Biochemist: A lone tryptophan sits among leucines and acidic residues at this site on shikimate kinase from Arcanobacterium phocae.

The target sequence is: MTAIVIIGPDGAGKTTLVAGLETHGYTVADVDTIVAEQLGVSDEDLFTEIPCSQRHVLAGDLIRDLFTDIAAEPETDFAVALPADFFEHEYLSSMVFDAKREARVFVLSLECSVAELVKRLGLFGPRATNIVLPRKELRMWLNERMPQYQKYADWTLDTTGYTLAQMADAVPKHVIMLINSASSPS

The starting minibinder, 65 residues in three helices, is: MRRIRTARDLLRWLRRVVRDIPNSRLRRLIRETYEEFRREFGDNASEDDYEALYRYFKRLVRFLR

A model of the two together, with the target as the first chain:
Amino acid sequence: MTAIVIIGPDGAGKTTLVAGLETHGYTVADVDTIVAEQLGVSDEDLFTEIPCSQRHVLAGDLIRDLFTDIAAEPETDFAVALPADFFEHEYLSSMVFDAKREARVFVLSLECSVAELVKRLGLFGPRATNIVLPRKELRMWLNERMPQYQKYADWTLDTTGYTLAQMADAVPKHVIMLINSASSPS
Amino acid sequence: MRRIRTARDLLRWLRRVVRDIPNSRLRRLIRETYEEFRREFGDNASEDDYEALYRYFKRLVRFLR
Repeated sequence: MTAIVIIGPDGAGKTTLVAGLETHGYTVADVDTIVAEQLGVSDEDLFTEIPCSQRHVLAGDLIRDLFTDIAAEPETDFAVALPADFFEHEYLSSMVFDAKREARVFVLSLECSVAELVKRLGLFGPRATNIVLPRKELRMWLNERMPQYQKYADWTLDTTGYTLAQMADAVPKHVIMLINSASSPS
Repeated sequence: MRRIRTARDLLRWLRRVVRDIPNSRLRRLIRETYEEFRREFGDNASEDDYEALYRYFKRLVRFLR
């Protein structure tokens, strides 16, 4: 069975999609959520109260373990959401490409418009400031990271038009069908 | 249970957090946003204003790191 590896910026829908895939029988892991749980902090506090180096090491160890489990359990349907900055783990490149070559993983990249990300992420500043919406900074951030997501992606899905309900149900069903189609054609 | 209600509280928190942010553009955005807030409100900012700014910075760090 081919595992689903979900990448992309925060706010694009990775956590919701993983939860939807769980209801369709996938064994799931959201790396940021697990690391936060291991450290006893909220998802929000993970990125402000935990040293970046500590978060990075724990995430890297977990990702390596998940890829080991995927290789060891070919009959299990895995779905894994990686951190938005997963590509900063230098050893992952060869691991991901080997897993793709062996058809052990299918990498799905989620994307979303800047306007929708601002809304989903709640990036509304305090009252009466001129820097209320960091659209320019978010656009620059996305442009810098897009080549990294494209390097790994087997498929890219634009989630701008999907409601939360669709992300939790209709989109997981579509992704499953896509992956089954991609796995079959040979 | 952190309570960020004054400029002093926020700056103490920011100094710790910003030191650990590798993204120089995000560090600059945070600095510029704080400076603009101080310029517009200064001594007229309420405790609720500082709490709102703190929560906004937490969202920025989470999503633009």

Structural biologist: Every structure and binding verdict here is computed rather than measured. That tryptophan is the target's W141. Each mutant carries swaps in the binder and faces the incumbent, the best design so far.

Biochemist: Does M1→S + F63→L + L64→W enhance or reduce affinity?

Structural biologist: It is predicted to enhance it, and becomes the incumbent. At the end of helix 3, L63 keeps target L121 and trades D10 for L138, a better chemical match. W64 gives up a backbone hydrogen bond to target W141, but its broad ring covers E137, L138 and W141. S1 makes no lasting contact. The swaps arrive together, so none earns sole credit.

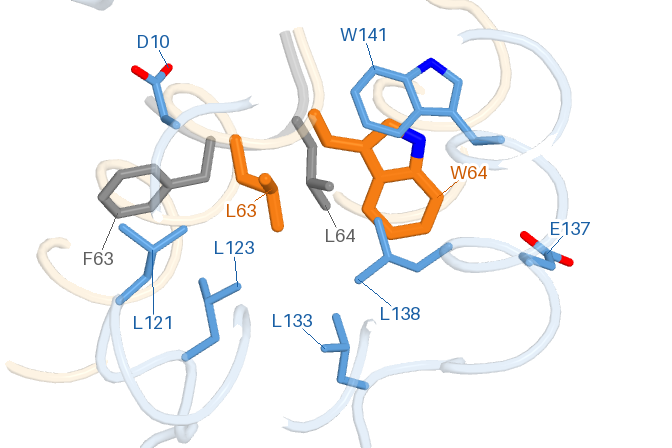
F63→L + L64→W near target L121, L138 and W141, with old side chains gray, new ones orange and target residues blue. Each close-up shows one of several predicted models, with close polar atoms joined by dashes; a bond that most other predictions lack is treated as absent in the text.

Biochemist: Is D49→E + W64→H + R65→H likely to gain or lose affinity?

Structural biologist: It is expected to lose affinity. Position 49, in helix 3, forfeits its salt bridge to target R127, and the smaller H64 touches only W141. The terminal H65 forms hydrogen bonds, but these probably cannot replace arginine's salt bridges to target D10 and D85.

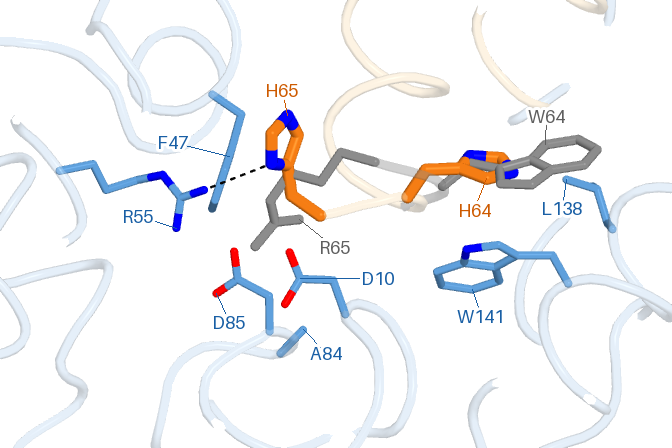
R65→H + W64→H near target D10, D85 and W141.

Biochemist: Does E40→T + L53→F tighten or loosen the modelled complex?

Structural biologist: Neither, so the incumbent stays. T40, in helix 2, reaches target T129, while F53, in helix 3, extends from P126 to T129 and I131. Binder contacts with target R127 disappear, perhaps cancelling the extra packing.

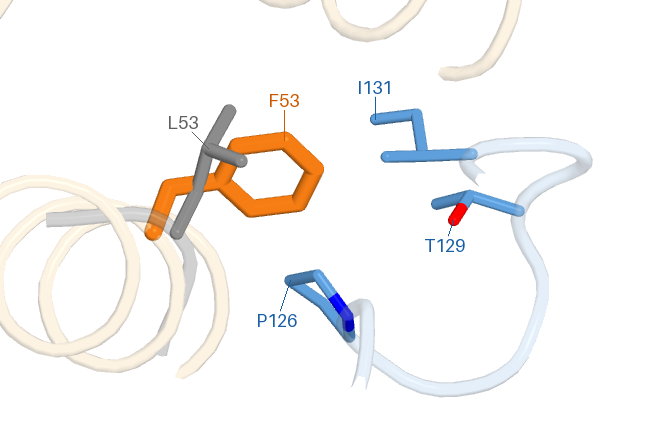
L53→F near target P126, T129 and I131.

Biochemist: Is Y56→Q + K58→E a gain, a loss or neutral?

Structural biologist: A large predicted loss. In helix 3, Y56 lies against target loop residues L123, F124 and G125, which glutamine only grazes. K58 pairs with target E44 and D45, whereas E58 puts like charges together. Either swap could be costly.

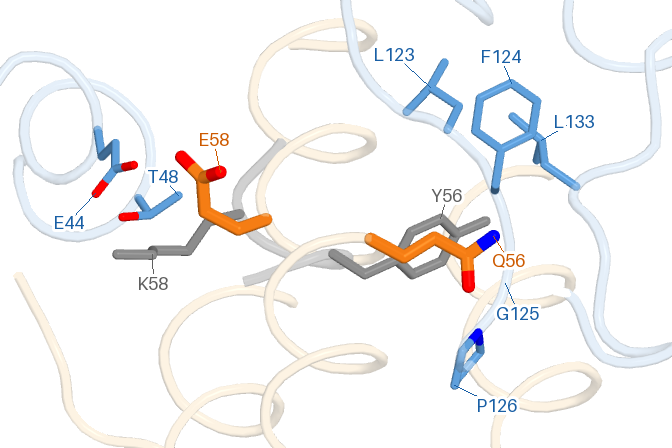
Y56→Q + K58→E near target E44, L123, F124 and G125.

Biochemist: What does L29→F + F41→V + W64→H do to target engagement?

Structural biologist: It probably weakens it. In helix 2, F29 meets target P134 just as leucine does, while the short V41 leaves R127 and only skims A128 and T129. H64 hydrogen-bonds to target E137 but again misses L138, suggesting that tryptophan's reach matters.

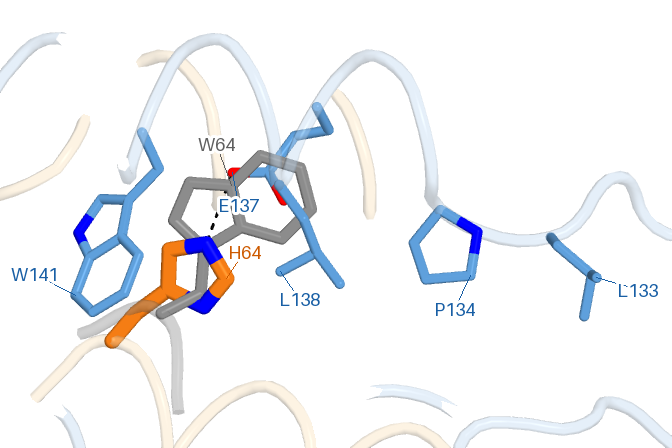
W64→H near target E137, L138 and W141.

Biochemist: How would you classify R55→K + Y56→W + L63→W?

Structural biologist: Strongly affinity-reducing, by prediction. Binder position 55, in helix 3, has little contact to lose. W56 hydrogen-bonds to the target's loop backbone, and W63 spreads to D10, L123 and W141. Yet binder contacts with target T48, P126 and E44 drop away, so the bulkier rings may disturb the overall fit.

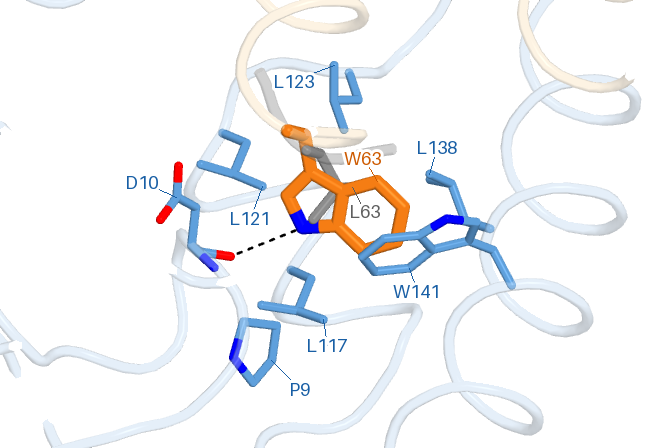
L63→W near target D10, L121, L123 and W141.

Biochemist: Should W13→F + L53→F + Y56→Q gain or lose affinity?

Structural biologist: It is likely to lose a great deal. In helix 1, F13 still rests on target T48 but lacks the ring NH to hydrogen-bond with E49. F53 shifts from target P126 to V132. Q56 bonds to the backbone of target L123 and F124, which may be poor compensation for tyrosine's ring.

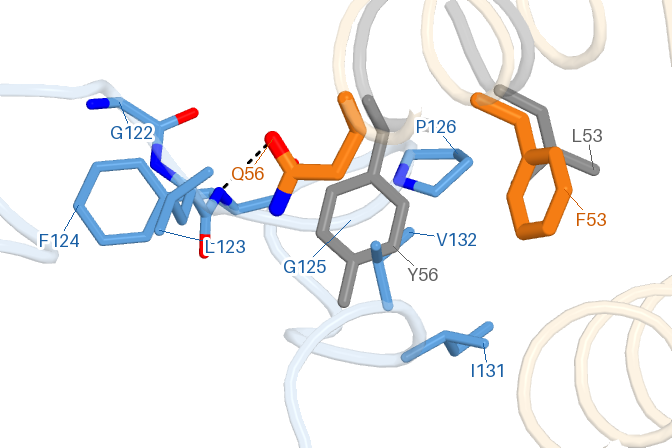
Y56→Q + L53→F near target L123, F124, P126 and V132.

Biochemist: Does W13→Y + D49→W + Y56→L tighten the complex?

Structural biologist: It loosens it greatly in the model. Y13 scarcely reaches target T48 and E49. W49 exchanges the salt bridge to target R127 for packing on P126 and T129. L56 keeps target L123 and F124 but loses G125. Smaller, larger and polar replacements for Y56 all accompany large predicted losses, though never as lone swaps.

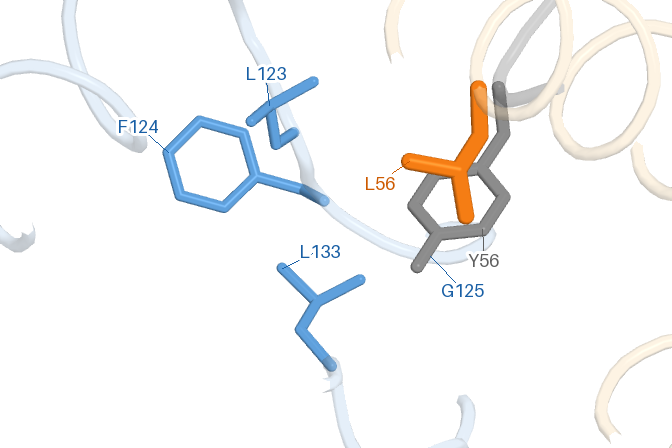
Y56→L near target L123, F124 and G125.

Biochemist: What label goes on L53→F + L63→F?

Structural biologist: A large computed loss. F53 again covers target P126, T129 and I131, and F63 adds L117, L123, W141 and L142. Binder R2 and F41 lose their respective partners, E49 and R127. Since L53→F appears in a neutral mutant, I suspect the bulk of F63, though the contacts alone hardly explain such a drop.

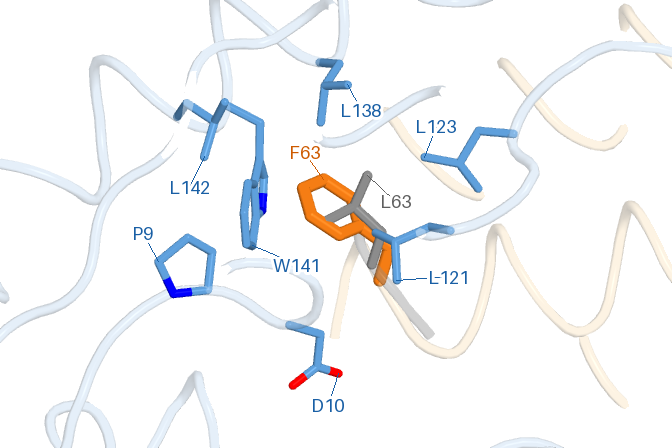
L63→F near target L121, L138, W141 and L142.

Biochemist: What follows for engagement from F41→Y + L63→Y?

Structural biologist: Probably weaker engagement. Y41 moves from target R127 to T129 and hydrogen-bonds to the N130 backbone. Y63 keeps target L121 but exchanges L138 for D10; a large, polar-tipped ring may suit this leucine-lined spot poorly.

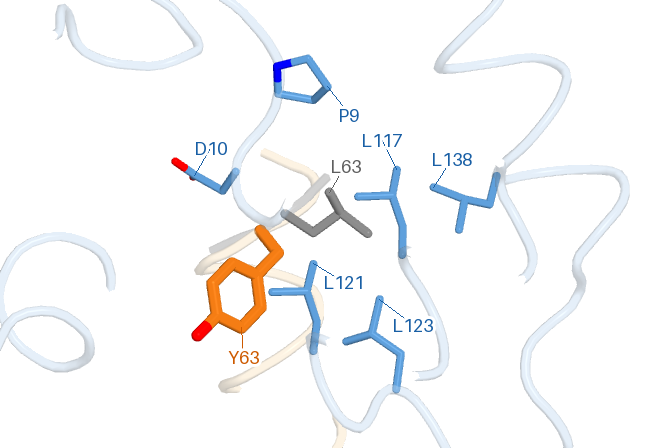
L63→Y near target D10, L121 and L138.

Biochemist: Is R16→Q + F37→Y + R62→E enhancing, reducing or neutral?

Structural biologist: Neutral, by prediction, so it is not kept. Q16, in helix 1, drops arginine's bonds to target T48 and E49. Y37, in helix 2, retains target P126 and I131. E62, in helix 3, still lies against target F47 and D10, despite sharing D10's charge. Neither arginine looks indispensable.

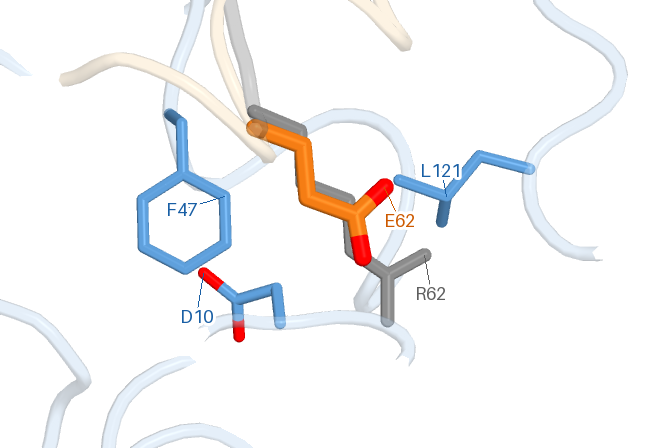
R62→E near target D10 and F47.

Biochemist: Is affinity likely to hold with F37→A + R62→Q + L63→F?

Structural biologist: It is expected to fall. A37 keeps target I131 but no longer reaches P126, and Q62 keeps F47 but leaves D10. F63 again touches more target residues than leucine does, so broader contact need not mean a better fit.

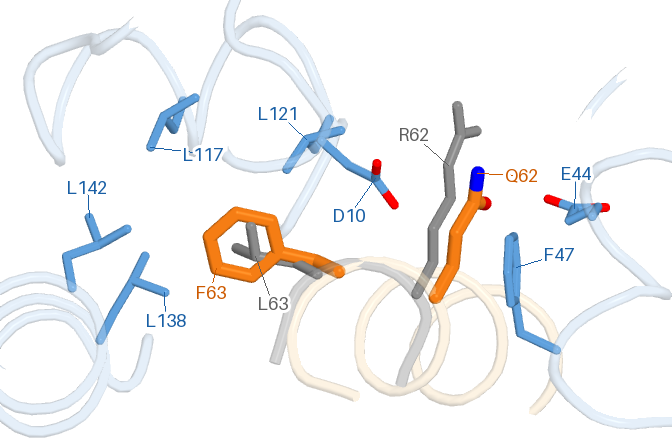
L63→F + R62→Q near target D10, F47, L121 and L138.

Biochemist: Does R62→Y + R65→Y tighten or loosen things?

Structural biologist: It loosens the modelled complex. Y62 keeps its contacts and adds target L121. Y65 stays on target F47 but, like histidine, forms no salt bridges with D10 and D85. That acidic pair seems to favor a positive charge, even with the target's R55 nearby.

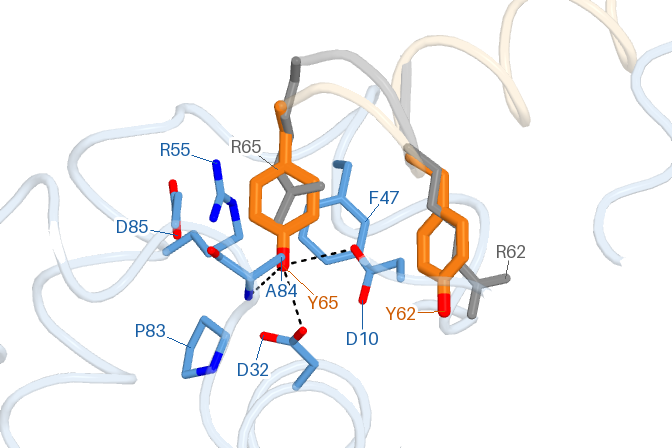
R65→Y + R62→Y near target D10, F47, R55 and D85.

Biochemist: Gain, loss or neutral for L29→I + F57→L + R59→E?

Structural biologist: A predicted gain, and the new incumbent. I29 keeps target P134 and adds E137. In helix 3, position 57 stays out of contact, while E59 keeps target L123 but surrenders the E44 salt bridge and a hydrogen bond to G122. Binder S1 and E40 pick up target D45 and N130, respectively. The contacts don't single out a cause.

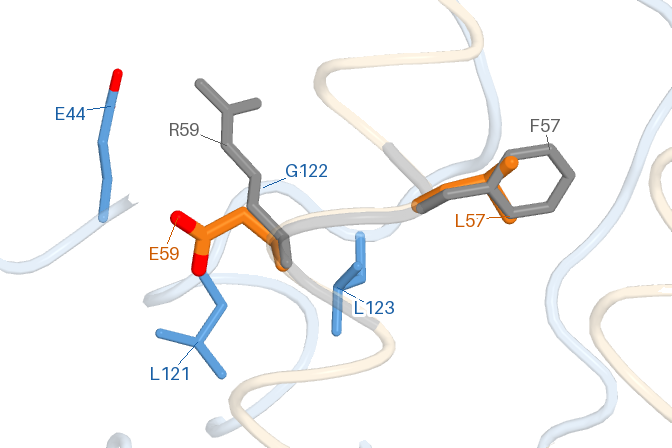
R59→E + F57→L near target E44, G122 and L123.

Biochemist: What is the consequence of I4→F + E51→R?

Structural biologist: Probably stronger engagement, so it takes over as incumbent. Neither position 4, in the opening loop, nor 51, in helix 3, steadily touches the target before or after. Binder D20 gains packing on target C52 and a salt bridge to R55, and T33 reaches I131. Any benefit is presumably indirect.

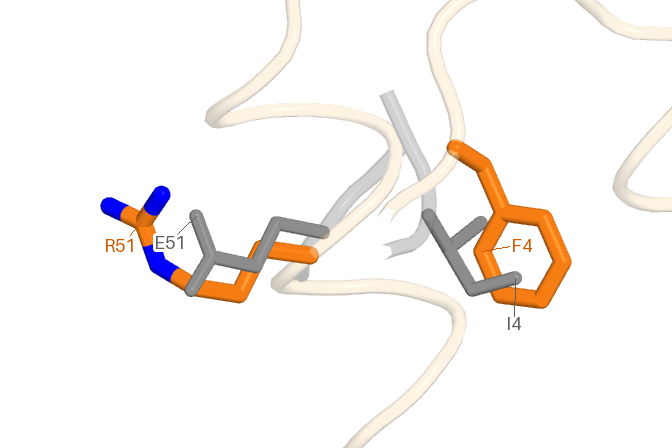
E51→R + I4→F, with no target residue close enough to be drawn.

Biochemist: Which design comes out best, and what does this target want?

Structural biologist: That last mutant, predicted to bind far better than the start with a confidently modelled interface. It carries M1→S + I4→F + L29→I + E51→R + F57→L + R59→E + F63→L + L64→W.

Its sequence is: SRRFRTARDLLRWLRRVVRDIPNSRLRRIIRETYEEFRREFGDNASEDDYRALYRYLKELVRLWR

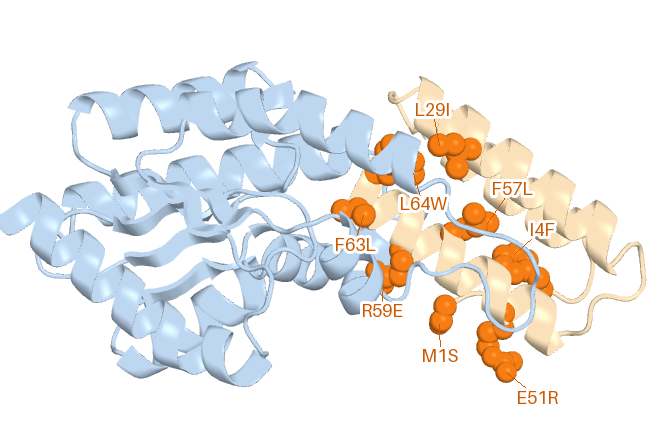
The whole final complex, with the target pale blue, the binder pale orange and side chains that differ from the start as orange spheres.

Structural biologist: With the caveat that no swap is isolated, the predictions favor an interface carried by helix 3. They favor tyrosine at binder position 56 against the target's L123 loop, a compact leucine at 63 between L121 and L138, and a broad tryptophan at 64 against L138 and W141. Positive side chains suit 58, facing target E44 and D45, and 65, facing D10 and D85. In helix 1, tryptophan at 13 offers both packing on target T48 and a hydrogen bond to E49. They argue against aromatics at 63, histidine at 64, replacing Y56, and removing the positive charge at 58 or 65.